# Antibody Fv design against the Amycolatopsis GYD domain-containing protein

The target was the GYD domain-containing protein from Amycolatopsis.

Target sequence: MPTYRVLVRGKFDRPTEAVRAKLLANAGAADLVFSETGALAYSRHLGGFSYRVVVEVEAGEDATQRAHDQAELMAMELLEREGYPYRDLTVSSTCMDDVKVNRR

Starting heavy chain (HC) and light chain (LC), each numbered sequentially: VH: EVQLQQSGPELVKPGASVKISCKASGYTSNNYQIHWVKQSHGKSLEWVGYTHPSTKKIGYNQKFKSKATLTLDNSSRTAYMELRSLTSEDSAVYYCVRLLLVDGESKEDYWGQGTTLTVSS VL: DIKMTQSPSSMYASLGERVTITCKASQGILGYVSWFQQKPGKSPKTLIYRSSNLLDGVPSRFSGSGSGQDYSLTISSLEYEDMGIYYCLQYVYKPLTFGAGTKLELK

In silico complex, binder last:
Amino acid sequence: MPTYRVLVRGKFDRPTEAVRAKLLANAGAADLVFSETGALAYSRHLGGFSYRVVVEVEAGEDATQRAHDQAELMAMELLEREGYPYRDLTVSSTCMDDVKVNRR
Amino acid sequence: EVQLQQSGPELVKPGASVKISCKASGYTSNNYQIHWVKQSHGKSLEWVGYTHPSTKKIGYNQKFKSKATLTLDNSSRTAYMELRSLTSEDSAVYYCVRLLLVDGESKEDYWGQGTTLTVSS
Amino acid sequence: DIKMTQSPSSMYASLGERVTITCKASQGILGYVSWFQQKPGKSPKTLIYRSSNLLDGVPSRFSGSGSGQDYSLTISSLEYEDMGIYYCLQYVYKPLTFGAGTKLELK
Repeated sequence: MPTYRVLVRGKFDRPTEAVRAKLLANAGAADLVFSETGALAYSRHLGGFSYRVVVEVEAGEDATQRAHDQAELMAMELLEREGYPYRDLTVSSTCMDDVKVNRR
Repeated sequence: EVQLQQSGPELVKPGASVKISCKASGYTSNNYQIHWVKQSHGKSLEWVGYTHPSTKKIGYNQKFKSKATLTLDNSSRTAYMELRSLTSEDSAVYYCVRLLLVDGESKEDYWGQGTTLTVSS
Repeated sequence: DIKMTQSPSSMYASLGERVTITCKASQGILGYVSWFQQKPGKSPKTLIYRSSNLLDGVPSRFSGSGSGQDYSLTISSLEYEDMGIYYCLQYVYKPLTFGAGTKLELK
């Protein structure tokens, strides 16, 4: 099963003072590492965020899209569970199997 | 307190279209996903798709992409599902629901009451 | 599509009995499982999210557990009001998919 490192980026959408305080309380220990459970990272300016996750999907023509869909759902679940308002999600990825194969 | 109120039951003829509404109230934020679920006779549950008020994203189960159109009216906090070219196989109870979010402070049921659709010649 | 194989399809149990309902996913779903109860003619009521977290107002006799592909819902001591149909749902892969349901009836 191909493995993807997926990056979901977005912007915070007008968080309230209470939400900003919560975000700032949780900021600063940002982990920029891709993991199976995923990690949310953002600067203390609260302009935007990134979510990094490793996903495995079945091979096939739509494998990249399925990896993006999974990562996006995981990011949205985390943001909504924490009460963090968001907008403008974008998704990009690297297939780790392609990286291993393409040495030039 | 979060509440999802759906439009009433529909009895329609084959070939017609129907538009089911789902009004959200009691939210302190508009940042949530509204999912649509079809329950066929007895027990069979299927995910139709979702809308997201804040990001304006709409996603579909491929099975329903040609059957359903999901729309959203943010000014009224109402999500809509239009089902077209109705056949008897579309007869079901349709729910709107907030499946992906559980607010950690005050948690309530986030399922609409359901809309019964009967397609009969 | 992720297949959610729910077992049993139906069961009879006595008041006070410990009841366990299982769901097996066709691949790992990382704990993104919800459990809900539906009574005849009523809308579903969510009991558990993210595999093991109870919603407010859900009695503590309900619990969820599991990892990877294998998940379960347990009622530690069955009450009369617990009769109904129970469903699992995975919500990390599109399309979101449900188990076929478990009808729980009083013996």

All structures and binding outcomes here were predicted by computation, and none was measured.

## Trial 1: LC L30N

LC Leu30, which rested against target Glu36, became asparagine. Predicted affinity fell. The variant could not be placed reliably on the target, so a loss of nonpolar contact was only a possible explanation.

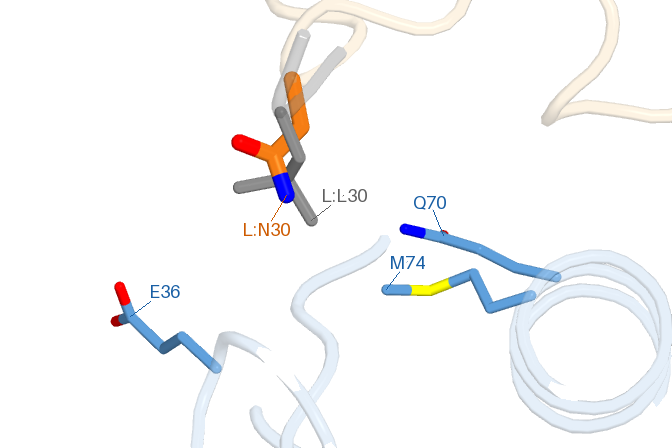
LC L30N, with the old side chain in gray, the new one in orange and target Glu36, Gln70 and Met74 in blue. Only one of the repeated predictions is pictured each time, with dashes for its possible hydrogen bonds; the text goes by what most predictions agree on, which may be fewer bonds.

## Trial 2: LC L30F

The same LC Leu30, beside target Glu36, was changed to phenylalanine. The modelled interaction got weaker, and no dependable binding geometry emerged. Because phenylalanine is also nonpolar, leucine's size and shape may have mattered too.

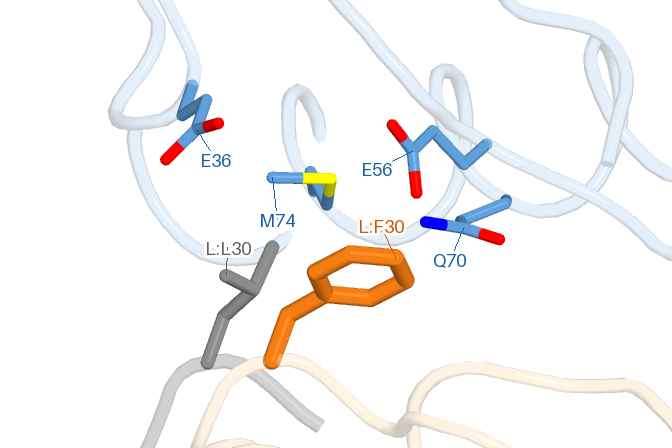
LC L30F with target Glu36, Glu56, Gln70 and Met74.

## Trial 3: LC Y91G

Glycine replaced LC Tyr91, which lay against target Glu77. The calculation disfavored the change and left the new contacts uncertain. Removing the ring plausibly cost packing surface and loosened the loop.

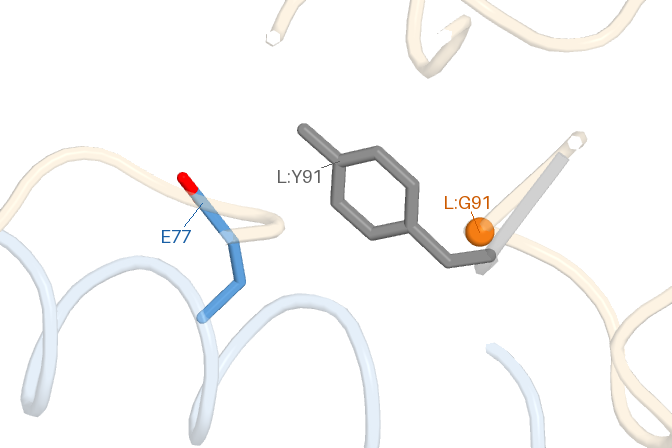
LC Y91G overlaid on the parent's pose, with target Glu77.

## Trial 4: LC R50N

LC Arg50 formed a salt bridge with target Glu77 while sitting near the like charge of target Arg81. With asparagine there, predicted affinity fell sharply. The complex was too uncertain to inspect, but the salt bridge was probably worth more than any relief from repulsion.

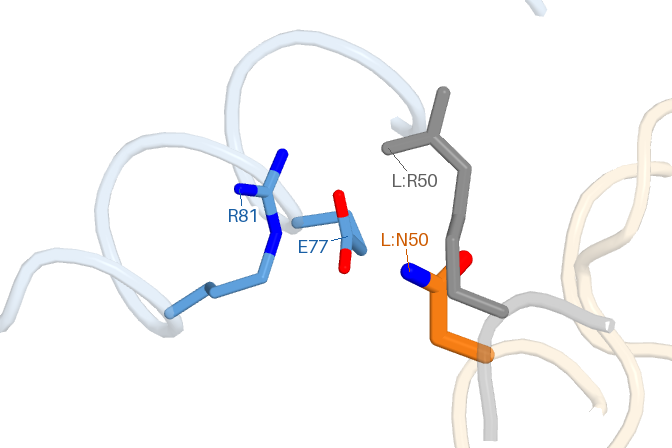
LC R50N with target Glu77 and Arg81.

## Trial 5: LC Y32E

LC Tyr32, in contact with target Met74 and Glu77, became glutamate. This was predicted to be highly damaging, and it yielded no trustworthy pose. The change likely sacrificed aromatic packing while bringing a negative charge toward target Glu77.

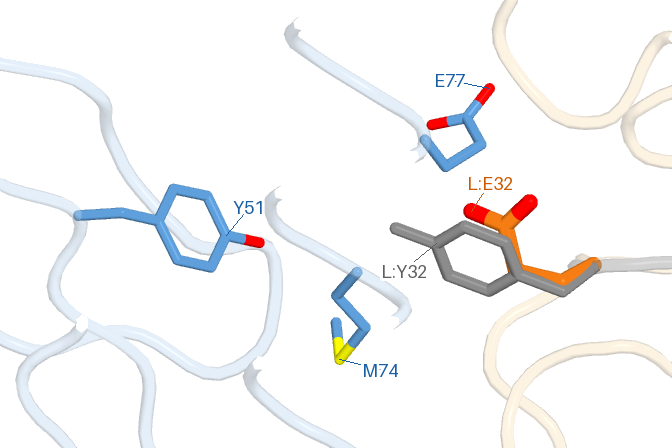
LC Y32E superimposed on the parent's pose, with target Tyr51, Met74 and Glu77.

## Trial 6: HC Q33Y

Tyrosine replaced HC Gln33, which touched target Met76 and Glu80 and hydrogen-bonded to the latter. The modelled interaction got much weaker. Although the new arrangement was unclear, a bulky ring may have been unable to fit where the slimmer amide made its bond.

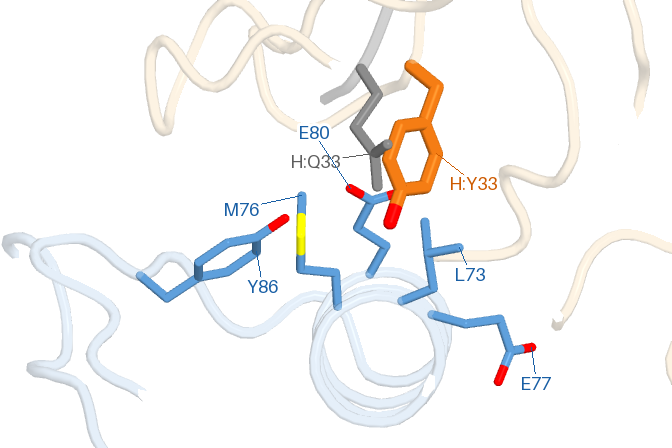
HC Q33Y with target Leu73, Met76, Glu77, Glu80 and Tyr86.

## Trial 7: HC H52M

HC His52 hydrogen-bonded to target Glu80 and Tyr86 and also leaned on that tyrosine. Changing it to methionine was strongly disfavored by the calculation. No reliable complex resulted, perhaps because methionine cannot reproduce the hydrogen bonding of histidine's ring.

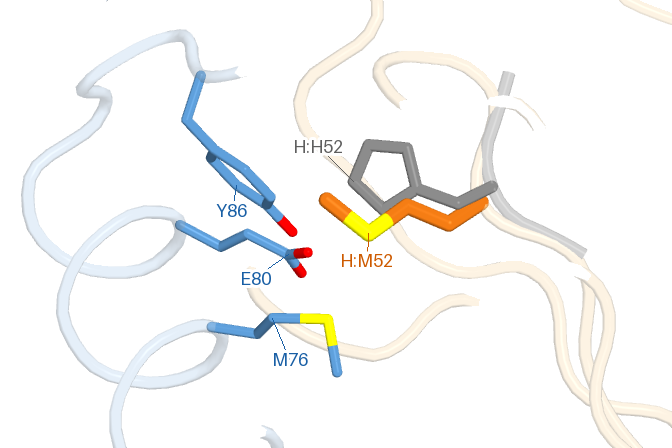
HC H52M laid onto the parent's pose, with target Met76, Glu80 and Tyr86.

## Trial 8: LC L30D

Aspartate took the place of LC Leu30, the neighbor of target Glu36. Predicted affinity fell steeply, and the binder's placement was in doubt. All three replacements may have lost leucine's fit, with repulsion from target Glu36 plausibly adding to the penalty for aspartate.

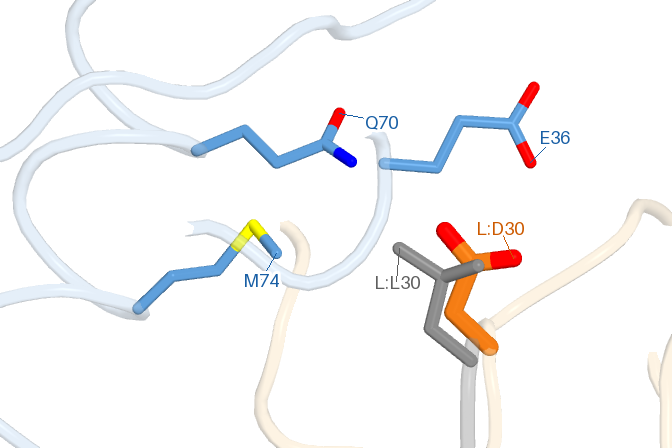
LC L30D with target Glu36, Gln70 and Met74.

## Trial 9: HC H52T

HC His52, the hydrogen-bond partner of target Glu80 and Tyr86, became threonine. The change was predicted to be very harmful, and its contacts could not be assigned. Threonine is polar but short, so this and the methionine result suggested that the site needed histidine's reach and ring shape as well as its polarity.

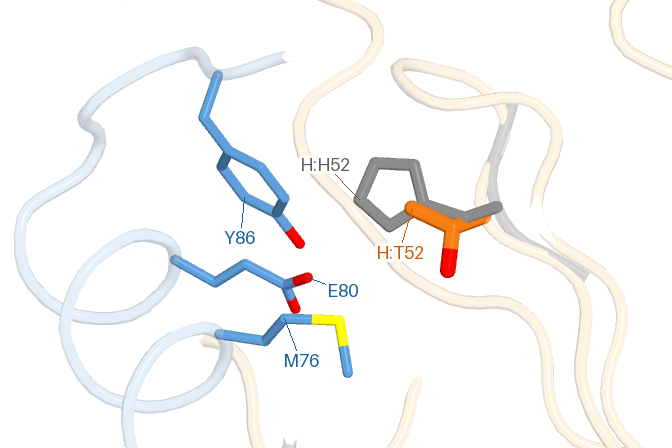
HC H52T overlaid on the parent's pose, with target Met76, Glu80 and Tyr86.

## Trial 10: LC L96G

LC Leu96, which only grazed target Leu73, was changed to glycine. The modelled interaction got weaker, with no well-defined pose. So small a contact hardly explained the result, though the leucine may have supported the neighboring loops.

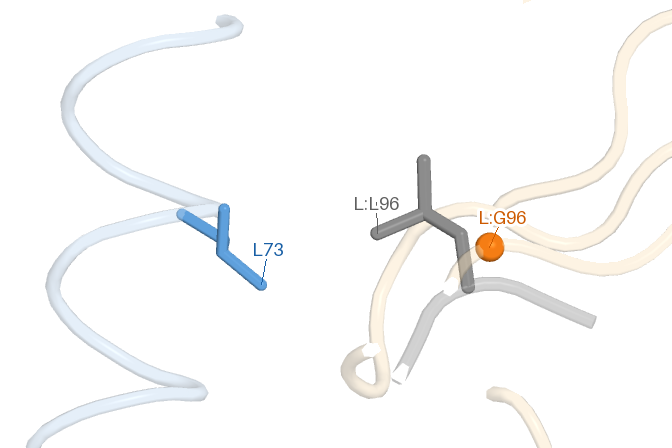
LC L96G with target Leu73.

## Trial 11: HC N31R

Arginine replaced HC Asn31, which lay against target Pro85 and Tyr86 and hydrogen-bonded to the Tyr86 backbone. Predicted affinity rose sharply, and the variant became the parent sequence.

HC Arg31 kept the contact with target Pro85 and gave up Tyr86, bonding instead to the backbone of target Asp13 and Arg14. Elsewhere, HC Tyr32 gained packing against target Glu80 and Pro85, and HC Thr55 against target Arg87. Arginine's length and its several hydrogen-bond donors suit it to reaching backbone carbonyls. Together, the new contacts apparently outweighed its closeness to the positive charge of target Arg14.

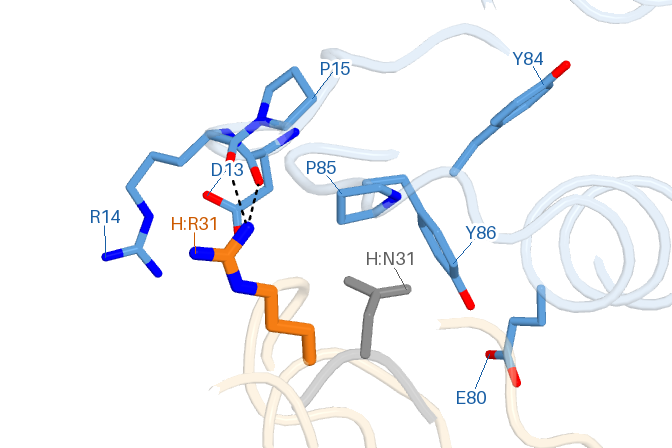
HC N31R with target Asp13, Arg14, Pro15, Glu80, Tyr84, Pro85 and Tyr86.

## Trial 12: LC Y32W

LC Tyr32, seated against target Met74 and Glu77, became tryptophan. Relative to the new parent sequence, the calculation strongly disfavored it and gave no convincing placement. Since glutamate had also fared poorly, the site seemed to prefer an uncharged ring of about tyrosine's size.

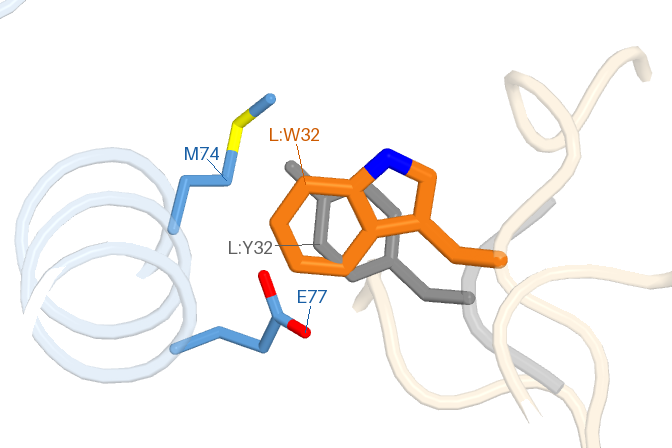
LC Y32W with target Met74 and Glu77.

## Trial 13: HC D109S

Serine replaced HC Asp109, a residue of the third heavy-chain binding loop with no consistent target contact. The modelled interaction got much stronger, and the change joined HC N31R in the parent sequence.

HC Ser109 made no lasting contact either, so direct interactions did not explain the gain. Removing a negative charge may have eased the approach to an acidic target surface, or altered how the loop was held.

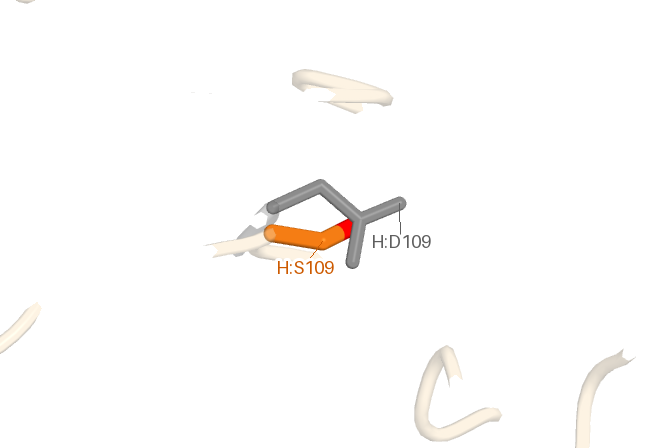
HC D109S, with no target residue near enough to be drawn.

## Trial 14: LC V92S

LC Val92, which touched target Met74, was changed to serine. Predicted affinity fell a long way. LC Ser92 lost that contact and made a backbone hydrogen bond to target Gln70, while LC Arg50 gained packing against target Arg81. These additions apparently could not make up for the loss of nonpolar contact with the methionine.

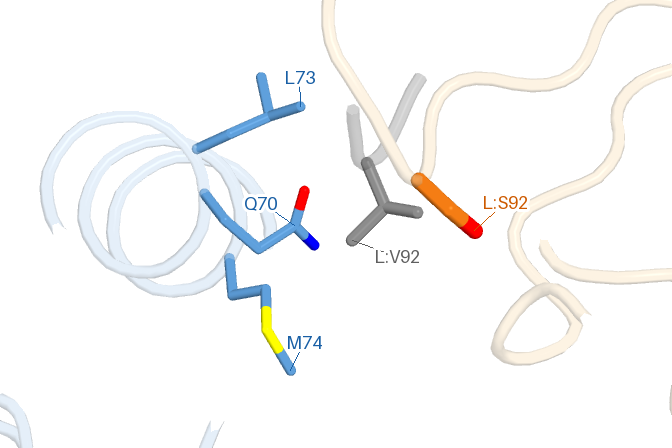
LC V92S with target Gln70, Leu73 and Met74.

## Trial 15: LC Y91W

Tryptophan replaced LC Tyr91, which rested on target Glu77. This was predicted to be severely damaging, and the parent sequence stayed as it was.

LC Trp91 still touched target Glu77, which also gained packing from HC Leu100 and a hydrogen bond from LC Tyr49. HC His52 gained a bond to target Glu80. However, that glutamate lost its packing with HC Tyr32 and a bond from HC Gln33, and HC Arg31 lost its bond to the target Arg14 backbone. The larger ring probably shifted the binder at the heavy chain's expense. With glycine also disfavored, tyrosine appeared to be the best fit of the sizes tried.

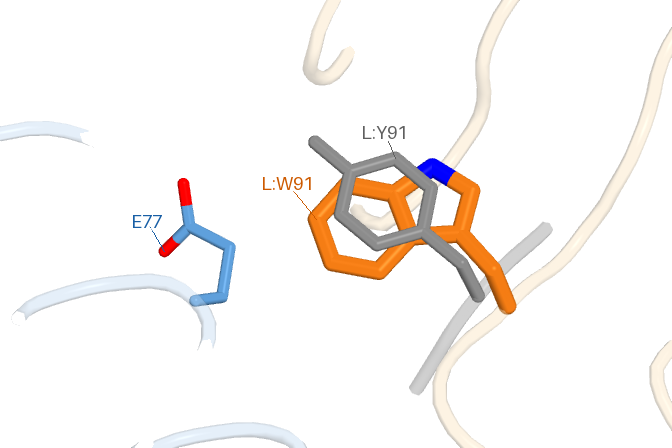
LC Y91W with target Glu77.

## Final design

The best design carried HC N31R and HC D109S, and its modelled interaction was much stronger than that of the starting design.

Final sequences: VH: EVQLQQSGPELVKPGASVKISCKASGYTSNRYQIHWVKQSHGKSLEWVGYTHPSTKKIGYNQKFKSKATLTLDNSSRTAYMELRSLTSEDSAVYYCVRLLLVDGESKESYWGQGTTLTVSS VL: DIKMTQSPSSMYASLGERVTITCKASQGILGYVSWFQQKPGKSPKTLIYRSSNLLDGVPSRFSGSGSGQDYSLTISSLEYEDMGIYYCLQYVYKPLTFGAGTKLELK

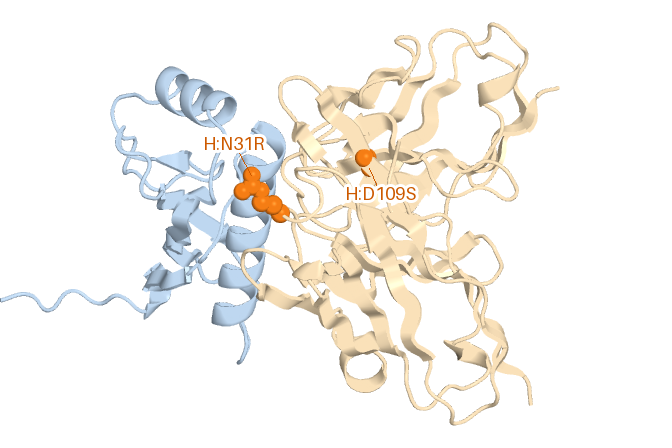
The whole final complex, with the target in pale blue, the binder in pale orange and the side chains from HC N31R and HC D109S as orange spheres.

## What this target wants from a binder

In the confidently predicted final complex, both chains met the target's acidic helix from Asp69 to Glu82, and the heavy chain extended onto adjacent loops. On the heavy chain, the predictions favored a long hydrogen-bond donor, HC Arg31, reaching the backbone of target Asp13 and Arg14. They also favored the amide of HC Gln33 at target Glu80, the polar ring of HC His52 at target Tyr86, and neutral serine over aspartate at HC position 109, outside the direct contacts.

On the light chain, they favored positive LC Arg50 opposite target Glu77, tyrosine-sized rings at LC positions 32 and 91 around that same glutamate, and nonpolar LC Val92 on target Met74. HC Lys57 and LC Lys94 formed salt bridges with target Glu72 and Asp69, respectively, though neither lysine was varied.

The predictions disfavored acidic side chains beside target glutamates, bulkier rings at HC position 33 or LC positions 32 and 91, and glycine at LC positions 91 and 96. Every replacement tried for LC Leu30 was also disfavored, although that leucine was not among the final contacts. Added hydrogen bonds did not raise predicted affinity in the two light-chain variants that gained them while losing existing contacts.